# Nanobody recognition of an FDX-ACB domain

The target is the FDX-ACB domain of the phenylalanine--tRNA ligase beta subunit from Mycoplasmoides gallisepticum. The site considered here spans a helix, neighbouring beta strands and the loops beside them.

Target sequence: DHYQEVTRDITFQLKNEVDFNSFINVINSFNKLSKWEIISIFDATNQIDTNKTYQPTKYTVRCYLKQGDKTYTTKEINQIFDELIDLMKTKQILI

The binder is a 125-residue nanobody that initially has no well-defined position on the target.

Starting sequence: QVQLVESGGGLVQTGGSLRLSCAASGRTSSIIAMGWFRQAPGKEREFVSSILWKIDKTFYANSVKGRFTISRDNAKNTVYLQMNSLKAEDTAVYYCAALARPYPTGGPGDYYDYWGQGTQVTVSS

In silico complex, binder last:
């Protein structure tokens, strides 16, 4: 009984006043994931250009969908990840 | 199984500095992040700082930014917290924590899997 593991990478930016622990609290409260991992962090603060708009750090996180005995459709998968993004927006941690 | 041992706590005057250490042992290859939390008497445990193990990216609570610096020594599986410009409000038991199992549970709170026993930091005027 080997269902293919469903994963989606989400890329987002956190508000300046939001720390990483706040992100951990939000994502760990979303019980439709079985696991997550940080894939990359892009930090544009190494650029020296005082005339440009601040660019917050971009995070890419791989999210693993909790699997039971059900195979999700693509539409269902998209809806689950829309719900996750909406949760992050509701908690006011995203830019 | 990961075991965490803190050291470096103590008594210091306002404006002074301390350096905390946390040595990790056991199945350390599974560690994703390590960090520091603190708890003052009568208060809830709060996040202080963390570091992602493989990427070396650091994070700080707003209350300690500019004063505290987290770092790590890859060879010794050890993280450090350099605490400068200490204030009375920094008085707390400081706990080292490690995240090795990023598994959502649906509940609130800190989700670090392993915790040390804590080291007391006291800042007096």
């Amino acid at each position: 009984d080997h269902y293919q593991e469903v994963t989606r990478d989400i890329t987002f930016q956190l508000k300046n006043e939001v720390d990483f622990n706040s992100f951990i609290n939000v994502i760990n409260s979303f019980n439709k994931l079985s696991k997550w991992e940080i894939i990359s962090i892009f930090d544009a603060t190494n650029q020296i250009d005082t005339n440009k708009t601040y660019q917050p750090t971009k995070y890419t996180v791989r999210c693993y969908l909790k699997q039971g005995d059900k195979t999700y459709t693509t539409k269902e998968i998209n809806q689950i990840f829309d719900e996750l993004i909406d949760l992050m927006k509701t908690k006011q941690i995203l830019i | 199984q990961v075991q965490l041992v803190e050291s470096g706590g103590g008594l210091v005057q306002t404006g002074g500095s301390l350096r905390l250490s946390c040595a990790a042992s056991g199945r350390t290859s599974s560690i994703i992040a390590m960090g520091w939390f603190r708890q003052a008497p009568g208060k809830e445990r709060e996040f202080v700082s963390s570091i992602l193990w493989k990427i070396d990216k650091t994070f700080y609570a707003n209350s300690v930014k500019g004063r505290f610096t987290i770092s790590r020594d890859n060879a010794k599986n050890t993280v450090y917290l350099q605490m400068n410009s200490l204030k009375a409000e920094d008085t707390a038991v400081y706990y080292c924590a490690a995240l090795a199992r990023p598994y959502p549970t649906g509940g609130p709170g800190d989700y670090y899997d392993y915790w040390g026993q804590g080291t007391q930091v006291t800042v007096s005027s």

All structures and outcomes below are predictions from a structural model, unverified by experiment. Numbering is sequential along each chain and follows no antibody scheme. Residues belong to the binder unless marked as the target's. Each variant is made from, and compared with, the best design so far, called the parent.

## 1. I32->A/T105->V

I32->A/T105->V is likely to be detrimental to binding relative to the parent. Alanine shortens a CDR1 side chain, and valine replaces a CDR3 hydroxyl with a methyl group. Neither design is placed reliably on the target, so contacts cannot explain the difference.

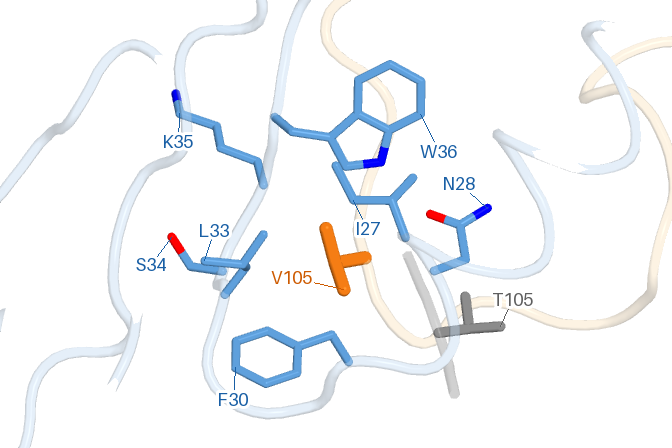
T105->V near target N28, L33, S34 and K35, with the parent overlaid on the variant's pose, the old side chain gray, the new one orange and target residues blue. Only one of the repeated predictions is pictured each time, with dashes for its possible hydrogen bonds; a bond that most other predictions lack is treated as absent in the text.

## 2. Y103->F/G107->L/G109->E/Y112->L

The model suggests that Y103->F/G107->L/G109->E/Y112->L leaves affinity lower than before. CDR3 loses two tyrosine hydroxyls and two flexible glycines while gaining a negative charge. This may restrict the loop's shapes, but no clear binding mode emerges to support that reading.

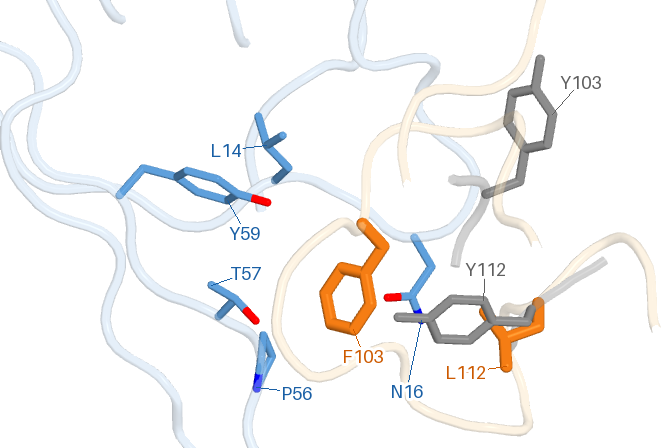
Y103->F/Y112->L near target L14, N16, T57 and Y59, with the parent overlaid on the variant's pose.

## 3. D110->T/Y111->L

Predicted affinity for D110->T/Y111->L is compromised. These adjacent CDR3 positions give up a carboxylate and an aromatic ring, both versatile interface groups. The binder's placement remains uncertain, and so does the cause.

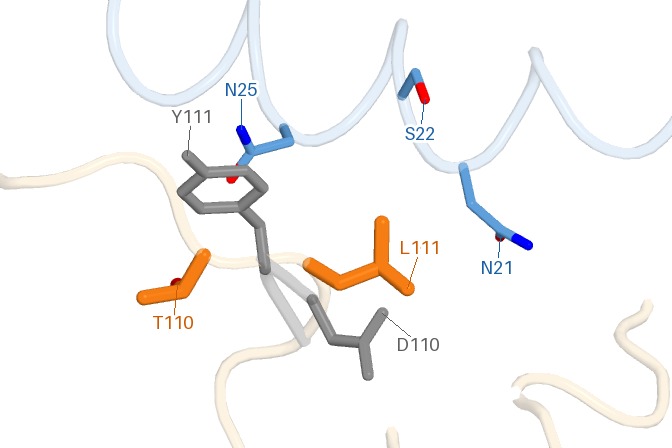
D110->T/Y111->L near target N21, S22 and N25, with the parent overlaid on the variant's pose.

## 4. F59->M/G109->S

F59->M/G109->S is likely to weaken binding. A flexible thioether replaces a rigid ring in CDR2, and CDR3 gains a small polar side chain. Without a dependable complex, the loss cannot be traced to any contact.

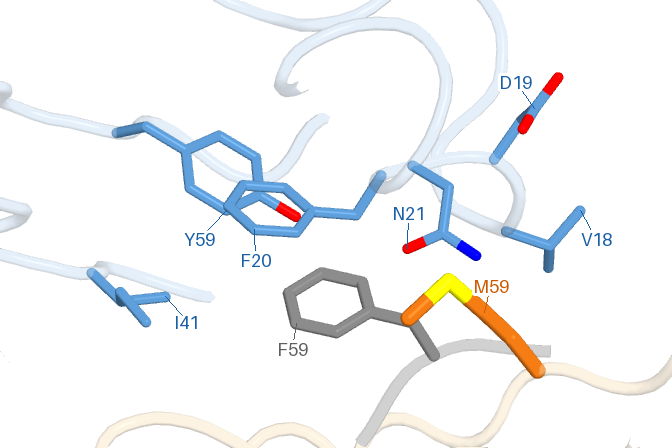
F59->M near target V18, D19, F20 and N21.

## 5. G109->L/Y112->F

The model suggests that G109->L/Y112->F lowers affinity. Both substitutions make CDR3 more hydrophobic, yet the binder still finds no definite orientation, leaving no contacts to interpret. The starting design remains the parent.

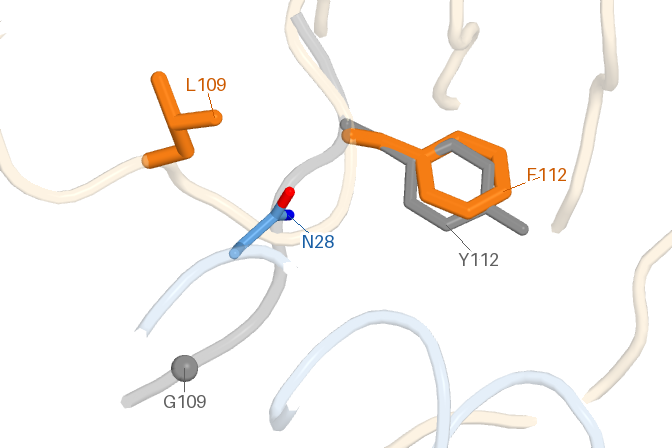
G109->L/Y112->F near target N28, with the parent overlaid on the variant's pose.

## 6. A33->L/P102->T

Predicted affinity for A33->L/P102->T is improved, and this variant becomes the parent. A defined complex now appears. In CDR1, L33 grazes target F20 and I24 on the helix. In CDR3, T102 rests against target W36, and their backbones form a hydrogen bond.

Proline lacks an amide hydrogen and constrains the chain, so its removal plausibly helps CDR3 pair with the target strand. Leucine may contribute hydrophobic surface as well, and the two effects cannot be separated.

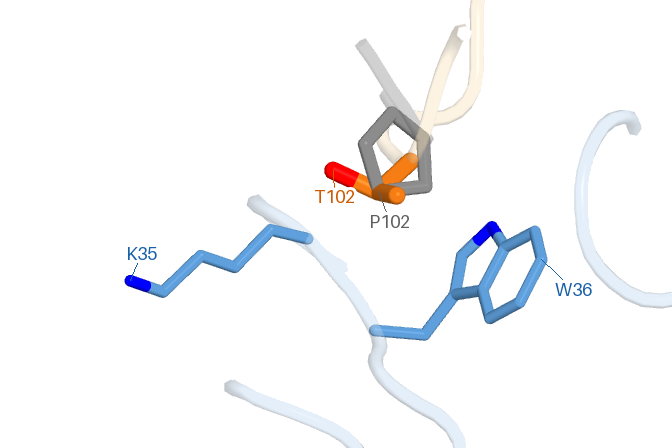
P102->T beside target K35 and W36.

## 7. L52->V/F59->N

Relative to the new parent, L52->V/F59->N is likely to be detrimental to binding. In the parent's CDR2, L52 meets target F20, while F59 lies against target L14, D19 and F20. Valine has less reach and asparagine is smaller and polar, so the pair probably uncovers this largely hydrophobic patch. The variant has no reliable binding mode.

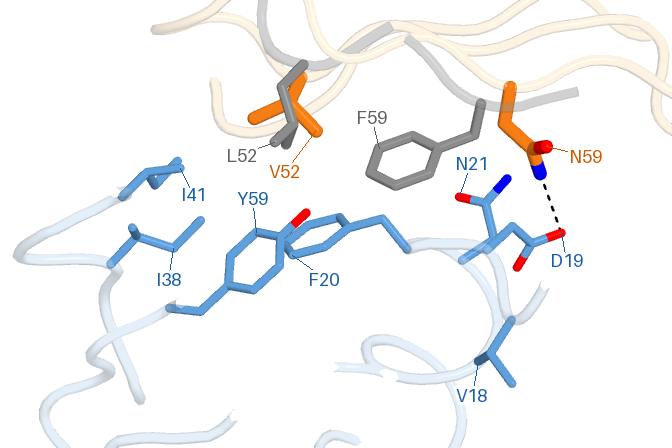
L52->V/F59->N near target D19, F20, I41 and Y59.

## 8. P104->G/G106->Q

The model suggests that P104->G/G106->Q leaves affinity below the parent's. In CDR3, P104 sits against target N28 and L33, and G106 makes a main-chain hydrogen bond with target N28. The substitutions loosen one position and restrict the other, which may distort this stretch of loop. The complex is no longer well defined.

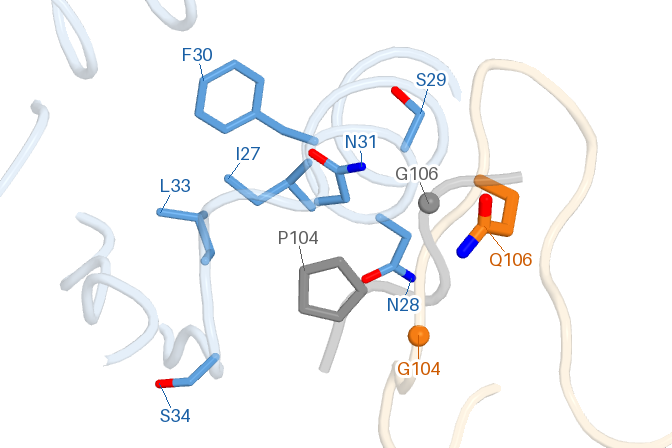
P104->G/G106->Q near target N28 and L33, with the variant overlaid on the parent's pose.

## 9. K57->E/G107->R

Expected affinity for K57->E/G107->R is compromised. K57 in CDR2 hydrogen-bonds to target T57, whereas G107 in CDR3 has no consistent partner. Reversing the charge at one position or adding bulk at the other could be responsible, but the variant's placement is too uncertain to tell.

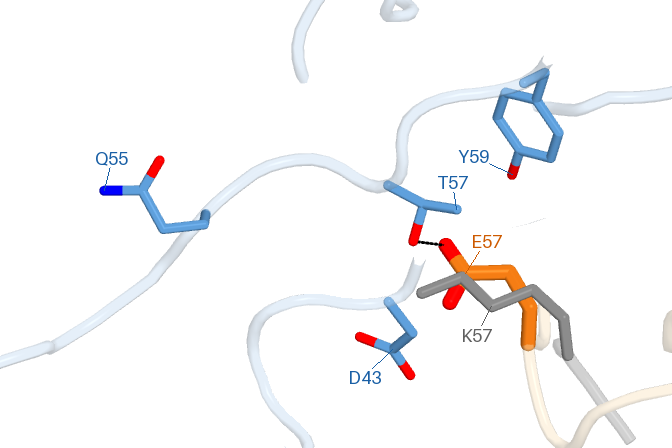
K57->E near target D43, Q55, T57 and Y59.

## 10. R101->E/Y112->L

R101->E/Y112->L is likely to be strongly detrimental to binding. In the parent's CDR3, R101 only brushes target W36, and Y112 leans on target N21. The variant loses its defined orientation. These modest contacts hardly explain so large a drop, and a change in the loop's charge or shape may contribute.

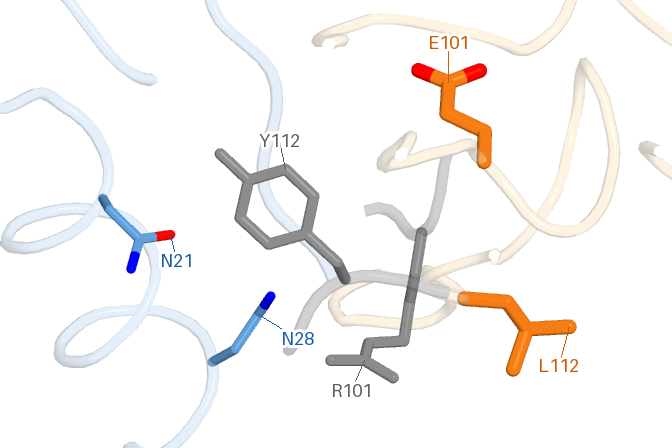
R101->E/Y112->L with target N21 and N28, the variant overlaid on the parent's pose.

## 11. R101->K/T102->D/Y111->L/Y112->L

The model suggests that R101->K/T102->D/Y111->L/Y112->L leaves affinity far lower. The parent's Y111 spreads across target I24, N25, N28 and S29, with Y112 nearby on target N21. R101 and T102 meet target W36.

Lysine preserves the positive charge, but aspartate adds a negative one at the strand contact, and the leucines lack flat aromatic faces. CDR3 may thus lose its fit to both helix and strand, and no dependable complex remains.

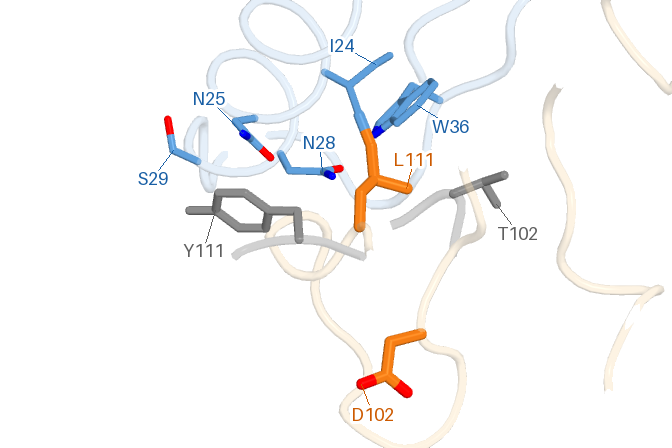
T102->D/Y111->L near target I24, N25, N28 and W36.

## 12. L52->F/I55->V/Y103->V/T105->V

Predicted affinity for L52->F/I55->V/Y103->V/T105->V is improved, and all four substitutions pass into the parent. In CDR2, F52 keeps the contact with target F20 and extends to target I41 and Y59, an environment suited to an aromatic ring. V55 still meets target I41.

In CDR3, Y103 lay against target K35, whereas V103 rests on target W36 and pairs with its backbone, a bond that T102 gives up. V105 trades threonine's main-chain bond to target N28 for one to target S34, and nestles among target N28, L33, S34 and K35. R101 now contacts target E37 and bonds to the backbone of target I38. K57 loses its bond to target T57, and P104 eases away from target N28.

Valine favors extended conformations, so better strand pairing and fuller CDR2 packing are both plausible causes. T105->V also occurs in the unsuccessful variant 1, so it cannot be assumed helpful alone.

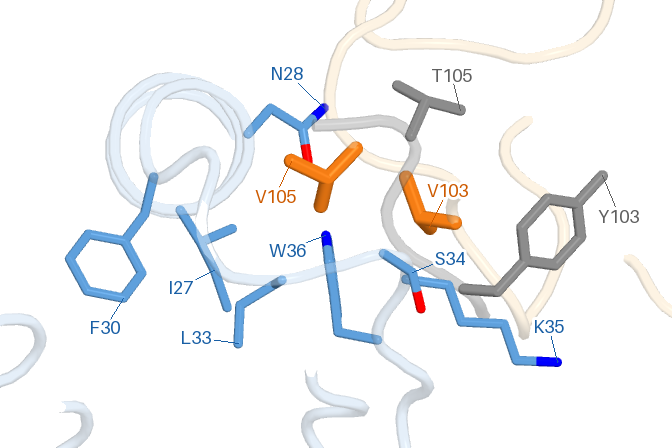
Y103->V/T105->V near target N28, L33, S34, K35 and W36, with the parent overlaid on the variant's pose.

## 13. T102->S/V105->Q

T102->S/V105->Q is likely to weaken binding greatly. Where T102 touched target K35, S102 contacts target W36 and hydrogen-bonds to its backbone. Q105 stays against target L33 and S34 and bonds to the backbone of target N28 and F30, but lacks valine's main-chain pairing with target S34.

Elsewhere, Y111 gains contact with target N28, while R101 loses its packing with target E37 and a hydrogen bond to target I38. The new polar bonds apparently do not compensate for a disturbed strand, perhaps because both substitutions remove beta branching.

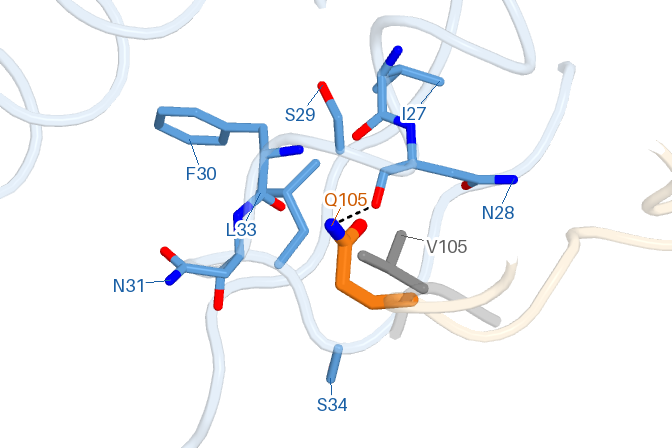
V105->Q near target N28, F30, L33 and S34.

## 14. A100->D/G109->T

The model suggests that A100->D/G109->T leaves affinity far higher, and this variant becomes the parent. Neither alanine nor aspartate at CDR3 position 100 has a steady target partner. T109 just reaches target N25, where glycine made no lasting contact. A salt bridge from K65 to target E17 and a hydrogen bond from Y112 to target N21 both disappear.

The contacts do not explain the gain. One possibility is that the substitutions stabilize the bound shape of CDR3.

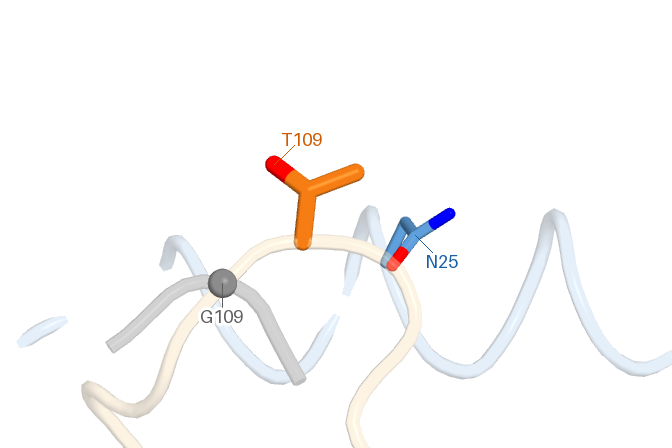
G109->T beside target N25.

## 15. F59->E/Y112->I

Computed affinity for F59->E/Y112->I is severely compromised. The parent's F59 covers target D19 and F20, while Y112 lightly touches target N21 and I24. Glutamate would put a negative charge beside an aspartate and a hydrophobic ring, a plausible mismatch. Losing the tyrosine may matter too, and the variant cannot be placed with confidence.

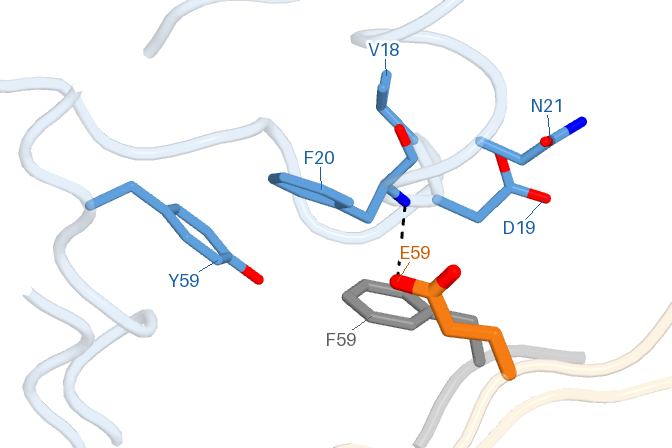
F59->E near target V18, D19, F20 and N21.

## 16. V55->W/T102->S/P104->I/T109->N

V55->W/T102->S/P104->I/T109->N is likely to be highly detrimental to binding. Despite its bulk, W55 finds only valine's partner, target I41. S102 loses threonine's contact with target K35, and I104 settles against that lysine in place of proline's glancing contacts with target N28, S34 and K35. N109 no longer reaches target N25.

Y111 and Y112 gain interactions with target N21. However, framework F37 and F47 lose contact with target N21 and D19 respectively, and G106 loses its main-chain bond to target N28. These scattered changes suggest that the whole binder shifts.

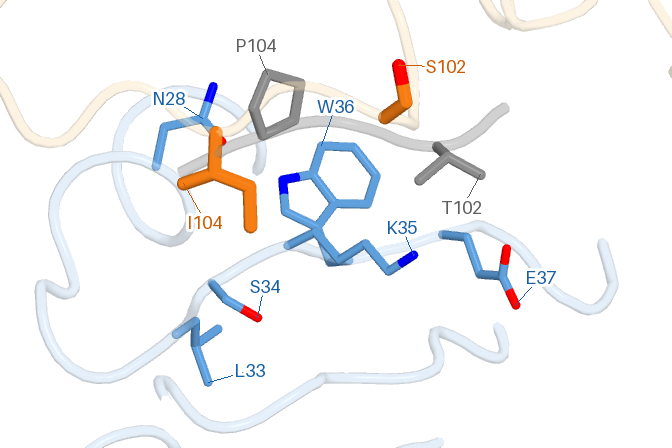
T102->S/P104->I near target S34, K35, W36 and E37.

## 17. V55->R/V103->D/D110->V/Y112->M

The model suggests that V55->R/V103->D/D110->V/Y112->M lowers affinity sharply. Charged residues replace the valines that lie against target I41 and W36. Conversely, valine cannot reproduce the side-chain hydrogen bonds from D110 to target N21 and N25. Methionine replaces a ring that skims target N21 and I24. Polarity is probably mismatched in several places, and no clear binding mode survives.

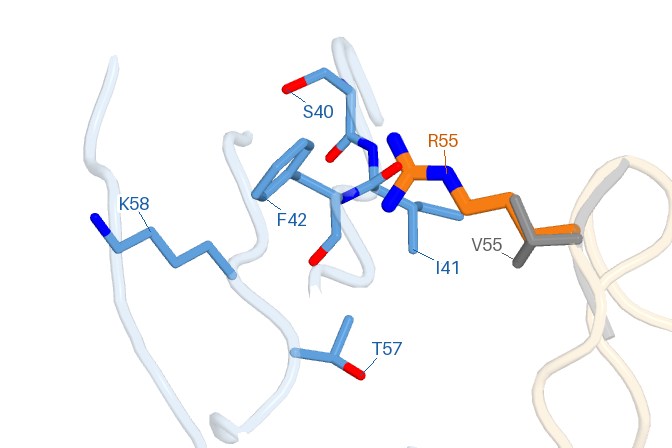
V55->R near target S40, I41 and F42, with the variant overlaid on the parent's pose.

## What the target asks of a binder

The best design is variant 14, which has a confidently modelled interface and is predicted to bind far better than the start. It carries A33->L/L52->F/I55->V/A100->D/P102->T/Y103->V/T105->V/G109->T.

Final sequence: QVQLVESGGGLVQTGGSLRLSCAASGRTSSIILMGWFRQAPGKEREFVSSIFWKVDKTFYANSVKGRFTISRDNAKNTVYLQMNSLKAEDTAVYYCAALDRTVPVGGPTDYYDYWGQGTQVTVSS

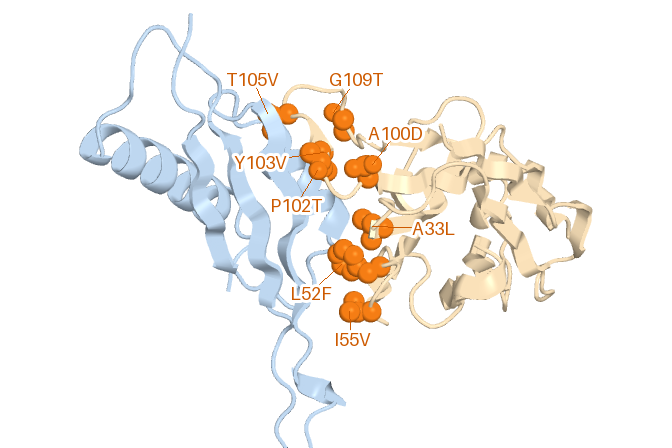
The final complex, with the target pale blue, the binder pale orange and side chains that differ from the start as orange spheres.

Because every variant combines substitutions, preferences at single positions are inferences. The predictions favor a CDR3 that runs along the target strand, with the backbones of R101, V103 and V105 bonded to target I38, W36 and S34 respectively. Compact, beta-branched side chains suit positions 102, 103 and 105, followed by glycine at 106 for the main-chain bond to target N28.

They also favor hydrophobic cover around target F20 and I41, supplied by aromatic F52 and F59 and the smaller V55. I32 meets target I38, L99 meets target I24, and framework F37 and F47 rest on target N21. The helix asparagines, target N21 and N25, suit a hydrogen-bonding partner such as D110. D100 and T109 are favored together despite making little direct contact.

The predictions disfavor combinations that put polar or charged side chains at 59, 103 or 105, put large ones at 55, trim T102 to serine, or replace D110, Y111 or Y112. On this target, they favor keeping the backbone pairing and close packing over adding side-chain hydrogen bonds at their expense.